Researcher: The site on molybdopterin-guanine dinucleotide biosynthesis protein A mixes oily and aromatic side chains with charged ones, across loops and helices. A binder has to cover the nonpolar surface without stranding polar groups away from water.

The target sequence is: MKHLIVKIKSVTVPELYKISILFDDGKKQTIDLESILFGPLYGPLKDAKLFKQVQVDPEVTTVVWPNGADFDPATLYNWSKYESELKERASKWL

The starting nanobody is: QVQLQESGGGLVQAGGSLRLSCAASGNTDIIFDMGWYRQAPGKEREFVAAIFRSGRTVYADSVKGRFTISRDNAKNTVYLQMNSLKPEDTAVYYCASNGGIYWGQGTQVTVSS

The predicted pose of the binder on its target:
């Protein structure tokens, strides 16, 4: 089974374009989203006022922004495994 | 590592309907959204619709009320139901994930008058 099921308990914004997440197993992680904030879905999150409004959606237990954007908790949990690939592919489209 | 495969394109008369499918395979845990973009000849690729893991959807204004995106998380598959098709909807439709980080090869949709 490759799919990881985790829940996000809390989120804060320590710096613009970074989120600090506490997962339900106690893991804490700071995630830098800046390189992937592009296009019509995630580009709006470059607005600092919108970015800072991230909350945990209690129904799906992941982070969500007011415009409806969200991320898969499993992807965030394993960010260090995926970050290089995501950044590299994102840079090819900019 | 991620592969996106579109299906369901074709030729349809104006006013008709088509349903597109996109199946994701490979390391799908990296995927956090899936959606559709389209490109007509001589134009830039434009956003059509997307669905987030939460089930929330976003649509381009030009397709609101006519197109519906849905997702089967168990199958890692998204669907685009396209109703009331217009000649202006003629394009290659691309499945994409993660806001455009992964792309399929595209499927042609042609709407004739």
């Amino acid at each position: 089974m490759k799919h990881l099921i985790v829940k996000i308990k809390s989120v804060t914004v320590p710096e613009l374009y970074k989120i600090s997440i506490l997962f339900d197993d106690g893991k804490k992680q700071t995630i830098d989203l800046e390189s992937i904030l592009f296009g019509p879905l995630y580009g709006p999150l470059k607005d600092a006022k919108l970015f800072k409004q991230v909350q945990v959606d209690p129904e799906v237990t992941t982070v969500v922004w007011p415009n409806g954007a969200d991320f898969d908790p499993a992807t965030l949990y394993n960010w260090s495994k995926y970050e290089s690939e995501l950044k590299e592919r994102a840079s090819k489209w900019l | 590592q991620v592969q996106l495969q579109e299906s369901g394109g074709g030729l349809v008369q104006a006013g008709g309907s088509l349903r597109l499918s996109c199946a994701a395979s490979g390391n799908t845990d990296i995927i956090f959204d899936m959606g559709w973009y389209r490109q007509a000849p001589g134009k830039e690729r434009e956003f059509v619709a997307a669905i987030f893991r939460s089930g929330r959807t976003v649509y381009a204004d030009s397709v609101k009320g006519r197109f519906t995106i849905s997702r089967d998380n168990a199958k890692n598959t998204v669907y685009l139901q396209m109703n009331s098709l217009k000649p202006e909807d003629t394009a290659v439709y691309y499945c994409a994930s993660n806001g455009g980080i992964y792309w399929g090869q595209g499927t042609q949709v042609t709407v004739s008058s």

Modeller: All structures and binding effects here are computed predictions, not experimental findings. Numbering runs sequentially along each chain and follows no antibody scheme. Each mutant is built on the running best and compared with it.

Researcher: Does I to F at position 101, in CDR3, weaken the starting binder?

Modeller: Yes, predicted binding is weaker. Isoleucine rests against target F38, L86 and R89. Phenylalanine keeps the backbone hydrogen bond to R89 and reaches I36, A90 and W93, but leaves F38, while binder D29, F32 and F47 lose contacts. The ring may shift the whole fit.

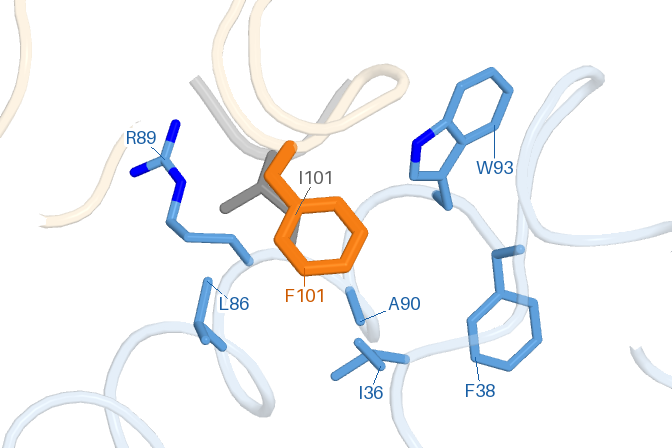
I to F at position 101 near target F38, R89 and W93, with the old side chain gray, the new one orange and target residues blue. These views use one predicted model apiece and draw its polar contacts as dashes; the description keeps to bonds found in a majority of the models.

Researcher: Is D to W at position 33, in CDR1, a gain or a loss?

Modeller: A predicted loss. Aspartate hydrogen-bonds to target Y42. Tryptophan touches L41 and Y42 without that bond, and binder F47 and A50 come away from target L41, which suggests crowding.

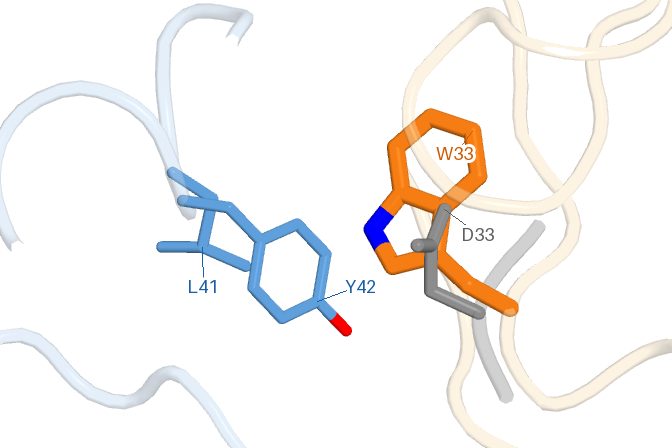
D to W at position 33, beside target L41 and Y42.

Researcher: V to D at position 58, G to H at position 99 and I to T at position 101: good idea or bad?

Modeller: Bad; predicted binding drops sharply. Beforehand, binder V58 meets target L41, G99 grazes F38, L41 and Y42, and I101 lies against F38, L86 and R89. The mutant cannot be placed reliably, so its contacts are unknown. Polar groups may suit this oily patch poorly, but no single edit can be blamed.

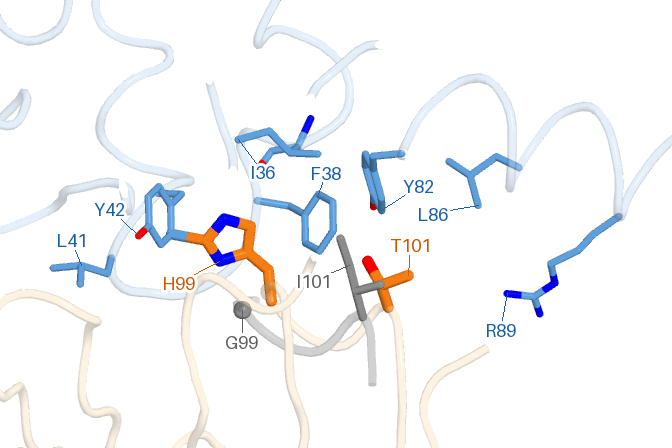
I to T at position 101 and G to H at position 99, near target F38, Y42 and L86.

Researcher: With F to S at position 32, would the binder hold on more firmly?

Modeller: No, about as firmly in the model. This CDR1 ring contacts target I36, Y42, F71 and D72. Serine keeps F71 and hydrogen-bonds to the D72 backbone, while binder I101 picks up target I36, perhaps compensating. The starting design remains the running best.

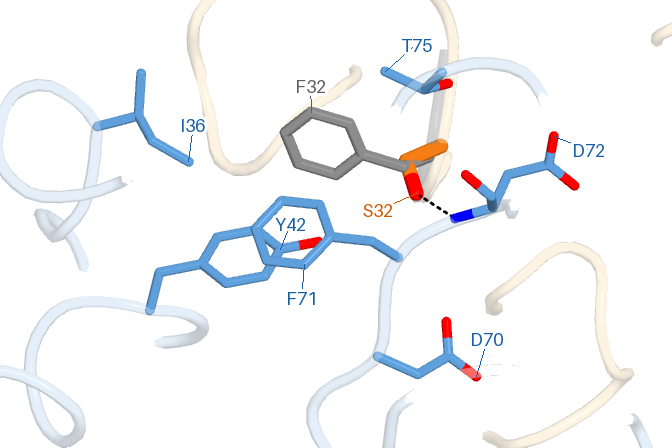
F to S at position 32, with target I36, Y42, F71 and D72.

Researcher: Do T to I at position 28, R to Q at position 53 and R to W at position 56 together weaken binding?

Modeller: No, predicted binding strengthens, and all three carry forward. In CDR1, isoleucine meets target H3, where threonine has no steady partner. In CDR2, glutamine gives up a salt bridge to target D72 but lies against F71 and D72, with a backbone hydrogen bond to D70. Tryptophan trades a salt bridge to target D57 for a seat on N67 and G68. The credit cannot be divided among them.

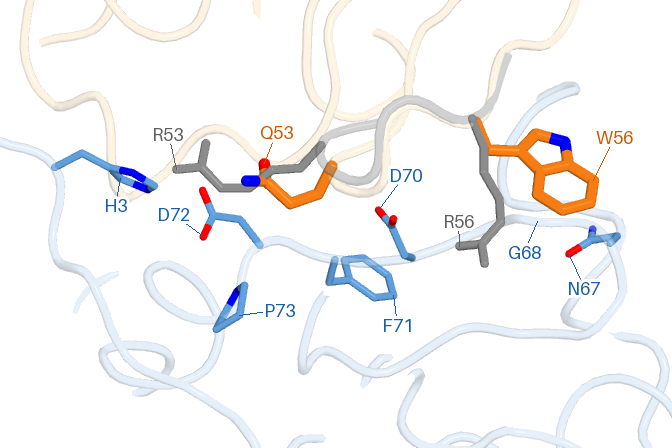
R to W at position 56 and R to Q at position 53, near target N67, G68, D70 and D72.

Researcher: Are I to T at position 28, D to E at position 29 and Q to R at position 53 jointly a gain or a loss?

Modeller: A computed loss. Threonine lets go of target H3, and arginine regains the D72 salt bridge but loses the bond to D70. At position 29, the longer glutamate hydrogen-bonds to target N78 and Y82 instead of the L4 backbone. Any of these could be responsible.

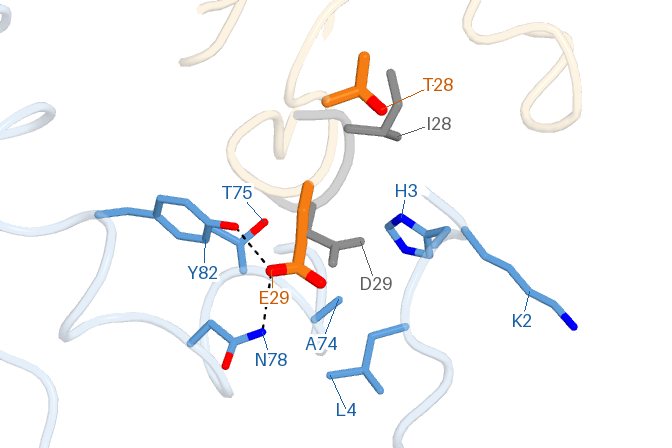
D to E at position 29 and I to T at position 28, near target H3, L4, N78 and Y82.

Researcher: W to F at position 56: good idea or bad?

Modeller: Good; predicted affinity rises, and this becomes the running best. Both rings lie on target N67 and G68, so the contacts do not explain the gain. The smaller ring may simply fit this loop more easily.

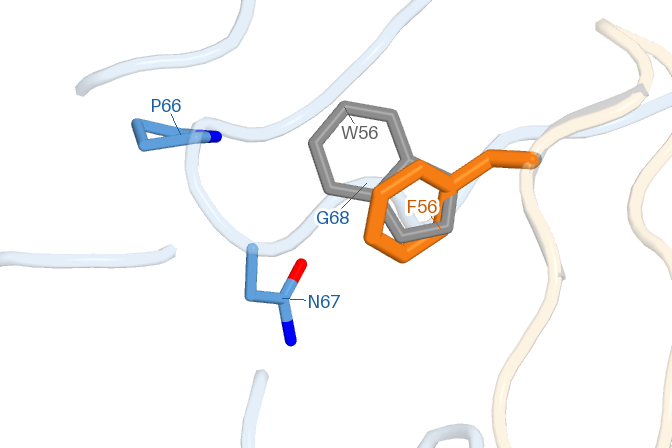
W to F at position 56, beside target P66, N67 and G68.

Researcher: Would D to E at position 33 give a firmer hold?

Modeller: Yes, firmer by prediction, and the edit is kept. Glutamate gives up the hydrogen bond to target Y42 but rests on both L41 and Y42, and binder I101 gains target I36. Tryptophan reaches the same pair and fares worse, so the benefit plausibly comes from added reach without much bulk.

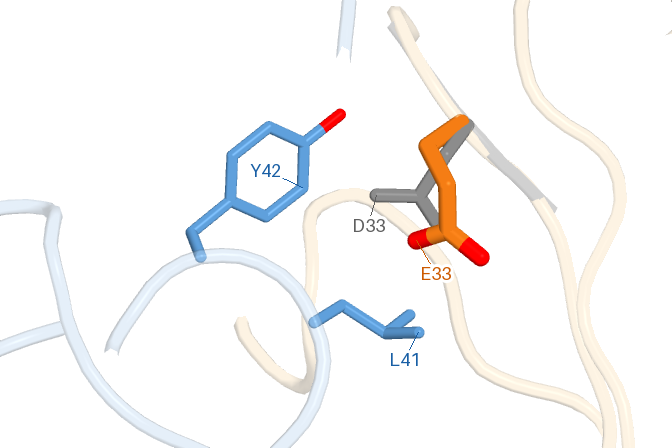
D to E at position 33, beside target L41 and Y42.

Researcher: Do F to S at position 56, N to Y at position 98 and Y to F at position 102 make a weaker binder?

Modeller: Yes, far weaker in the model. Serine leaves target G68, and phenylalanine cannot keep tyrosine's hydrogen bond to target E85. At position 98, a scarcely engaged asparagine becomes a ring against target I36, Y42 and F71. Binder D29 and I30 also lose contacts. The edits' separate effects are unresolved.

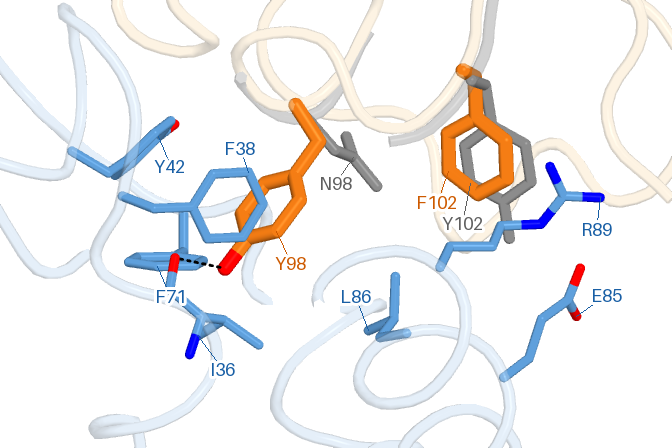
N to Y at position 98 and Y to F at position 102, near target Y42, F71, E85 and R89.

Researcher: Is I to H at position 30 a gain or a loss?

Modeller: A large predicted loss. This CDR1 isoleucine sits on the target's helical Y82 and L86. Histidine touches T75 and Y82 but leaves L86, and neighbouring binder D29 loses its bond to the target L4 backbone. A polar ring seems a poor substitute for an aliphatic chain here.

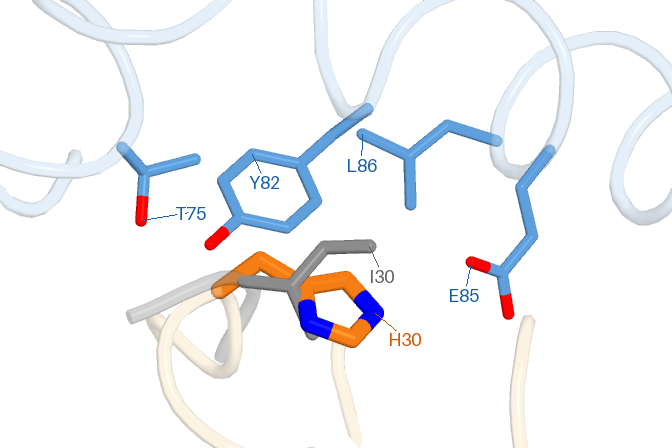
I to H at position 30, with target T75, Y82 and L86.

Researcher: I to L at position 28: good idea or bad?

Modeller: Neither; predicted binding holds steady, and isoleucine stays. It rests on target H3, whereas leucine only brushes M1 and H3, so close packing here seems to matter little.

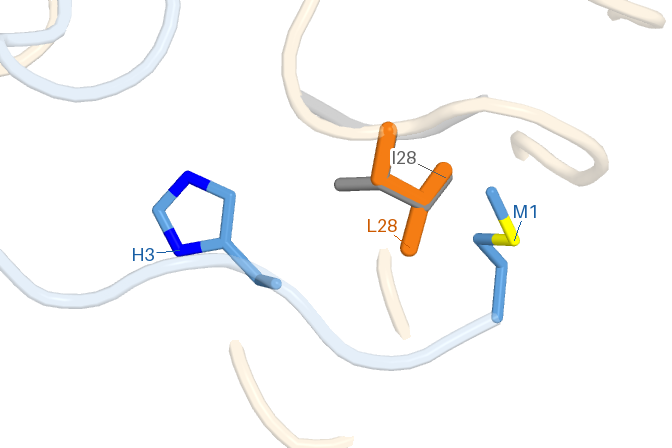
I to L at position 28, beside target M1 and H3.

Researcher: Would the binder grip more firmly with F to T at position 52?

Modeller: No, the modelled grip is far weaker. This CDR2 ring spans target L41, Y42, G68, A69 and D70. Threonine offers only a hydrogen bond to D70, which apparently cannot replace a ring bridging two stretches of the target.

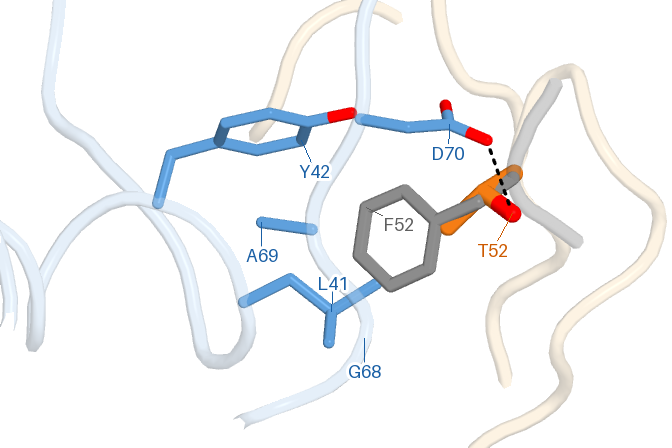
F to T at position 52, with target L41, Y42, A69 and D70.

Researcher: Does Q to K at position 53 weaken binding?

Modeller: Yes, it is predicted to. Lysine keeps the backbone bond to target D70 and adds a salt bridge with D72, but loses F71, while binder F32 loses target I36. Pairing charges means shedding some of their water, and this pair may not repay that cost and the lost packing.

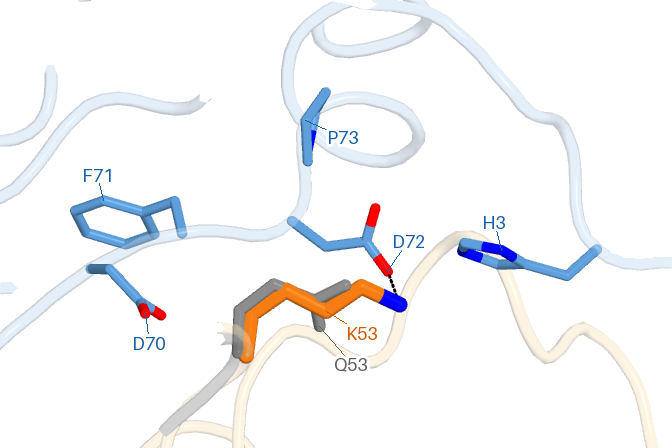
Q to K at position 53, near target D70, F71 and D72.

Researcher: Is N to F at position 98 a gain or a loss?

Modeller: A heavy computed loss. This CDR3 asparagine only skims target F38, Y42 and L86. Phenylalanine presses against F71, T75, W79 and L86, but binder I30 loses target L86 and binder D29 rearranges its contacts. Similar losses appear in the mutant with tyrosine here, suggesting that a ring displaces CDR1.

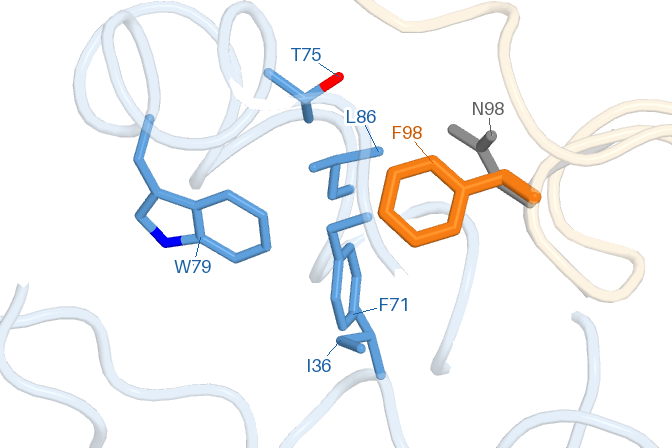
N to F at position 98, among target F71, T75, W79 and L86.

Researcher: Y to D at position 102: good idea or bad?

Modeller: Bad; expected binding falls steeply. This CDR3 tyrosine hydrogen-bonds to target E85 and lies along R89. Aspartate replaces both with a salt bridge to R89, and CDR1 contacts loosen too. Complementary charge seems worth less than the ring and its hydroxyl.

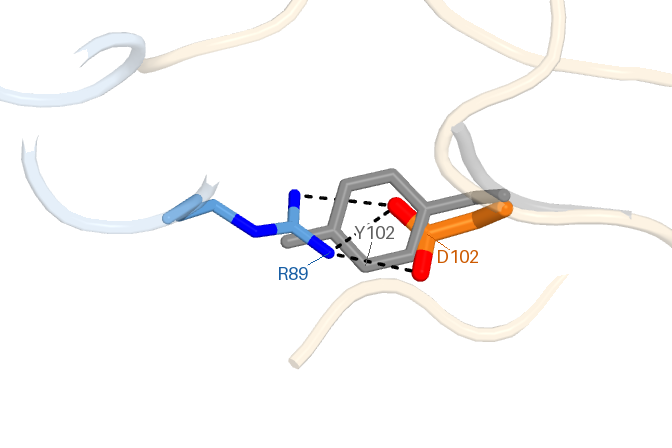
Y to D at position 102 beside target R89, with the old binder laid onto the new pose.

Researcher: Would I to A at position 30, G to E at position 100 and Y to S at position 102 tighten the hold?

Modeller: No, the predicted hold is much looser. In the running best, I30 meets target Y82 and L86, G100 grazes F38 and W93, and Y102 engages E85 and R89. No dependable bound arrangement emerges for the mutant. Shrinking two helix-facing side chains is a plausible cause, as is the added charge.

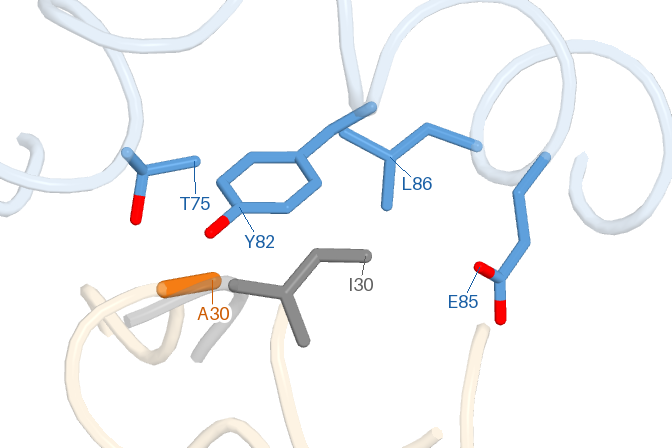
I to A at position 30 near target Y82 and L86, with the mutant laid onto the earlier design's pose.

Researcher: Does F to Y at position 52 make the binder weaker?

Modeller: No, predicted binding is about unchanged, and phenylalanine stays. Tyrosine covers the same target residues and adds a hydrogen bond to the L41 backbone, for no net benefit. Taken with threonine, this suggests that the ring is what counts.

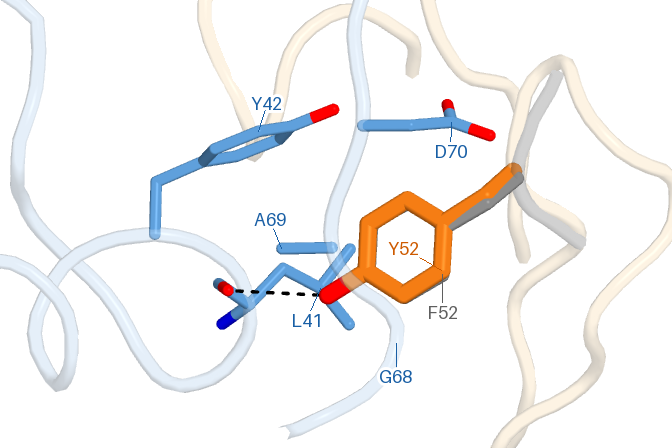
F to Y at position 52, with target L41, Y42, A69 and D70.

Researcher: Are E to L at position 33, F to L at position 52 and I to V at position 101 a gain or a loss together?

Modeller: A large modelled loss. Binder L33 hardly reaches target Y42, and binder L52 loses target Y42 and G68. Valine keeps target R89 and gains W93 but leaves I36, F38 and L86. All three new residues are oily, so shape and reach probably matter, though no edit is isolated.

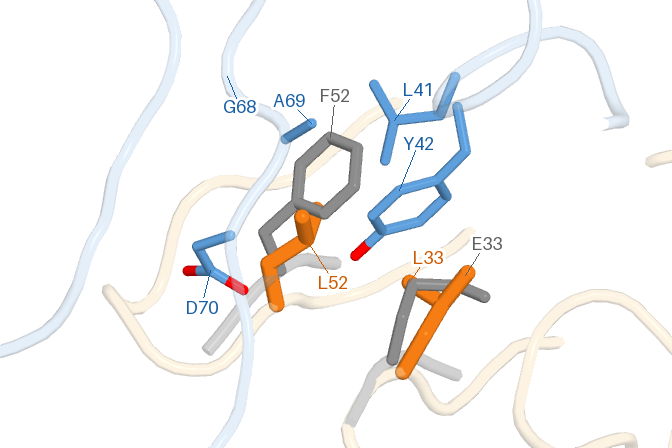
F to L at position 52 and E to L at position 33, near target L41, Y42 and G68.

Researcher: F to W at position 32: good idea or bad?

Modeller: Bad; predicted binding drops. Tryptophan adds a hydrogen bond to target Y42 and reaches W79 and L86, but loses I36, while binder D29 stops packing against target L4. Since serine is tolerated in the starting design, excess bulk may be the greater risk here.

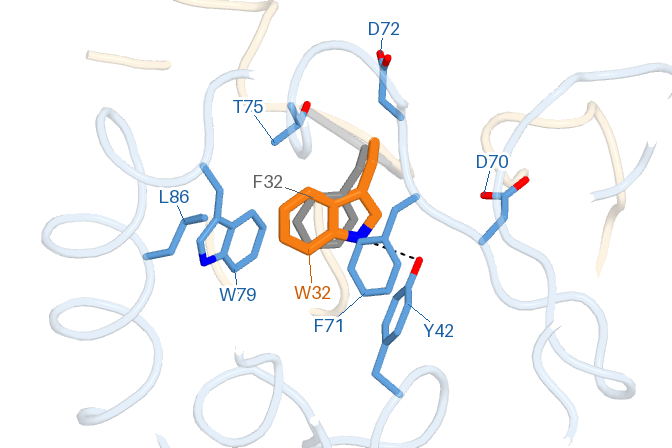
F to W at position 32, among target Y42, F71, W79 and L86.

Researcher: Which design comes out best overall?

Modeller: The one carrying T to I at position 28, D to E at position 33, R to Q at position 53 and R to F at position 56, reached by way of tryptophan. It is predicted to bind far better than the start, with a confidently modelled interface.

Its sequence is: QVQLQESGGGLVQAGGSLRLSCAASGNIDIIFEMGWYRQAPGKEREFVAAIFQSGFTVYADSVKGRFTISRDNAKNTVYLQMNSLKPEDTAVYYCASNGGIYWGQGTQVTVSS

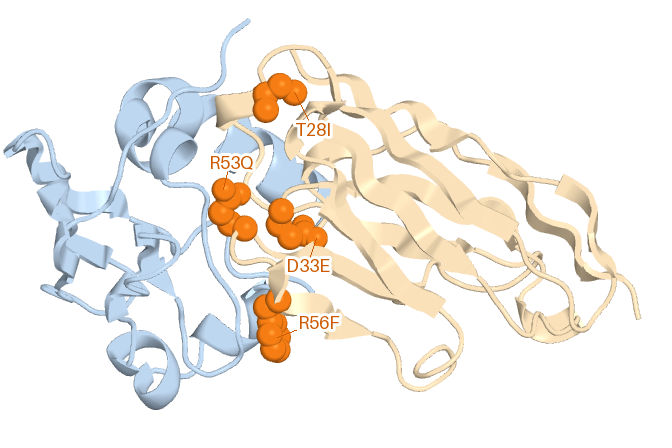
The whole final complex, with the target pale blue, the binder pale orange and side chains that differ from the start as orange spheres.

Researcher: What does this target want from a binder?

Modeller: Along the target's helical face, the predictions favor binder I30 against Y82 and L86, binder Y102 against E85 and R89, and binder I101 linking L86 and R89 to the loop at I36 and F38. Binder D29 bonds to target L4 and T75, and many losing mutants disturb its contacts.

Across the target's loops, they favor phenylalanine or tyrosine at binder position 52, glutamate at 33 reaching target L41 and Y42, neutral glutamine over lysine at 53, and phenylalanine over tryptophan at 56. Position 28 accepts isoleucine or leucine.

They disfavor rings at binder positions 98 and 101, tryptophan at 32 or 33, histidine at 30, and small polar replacements for the rings at 52 and 102. An extra salt bridge or hydrogen bond tends not to help predicted binding here when it costs existing packing.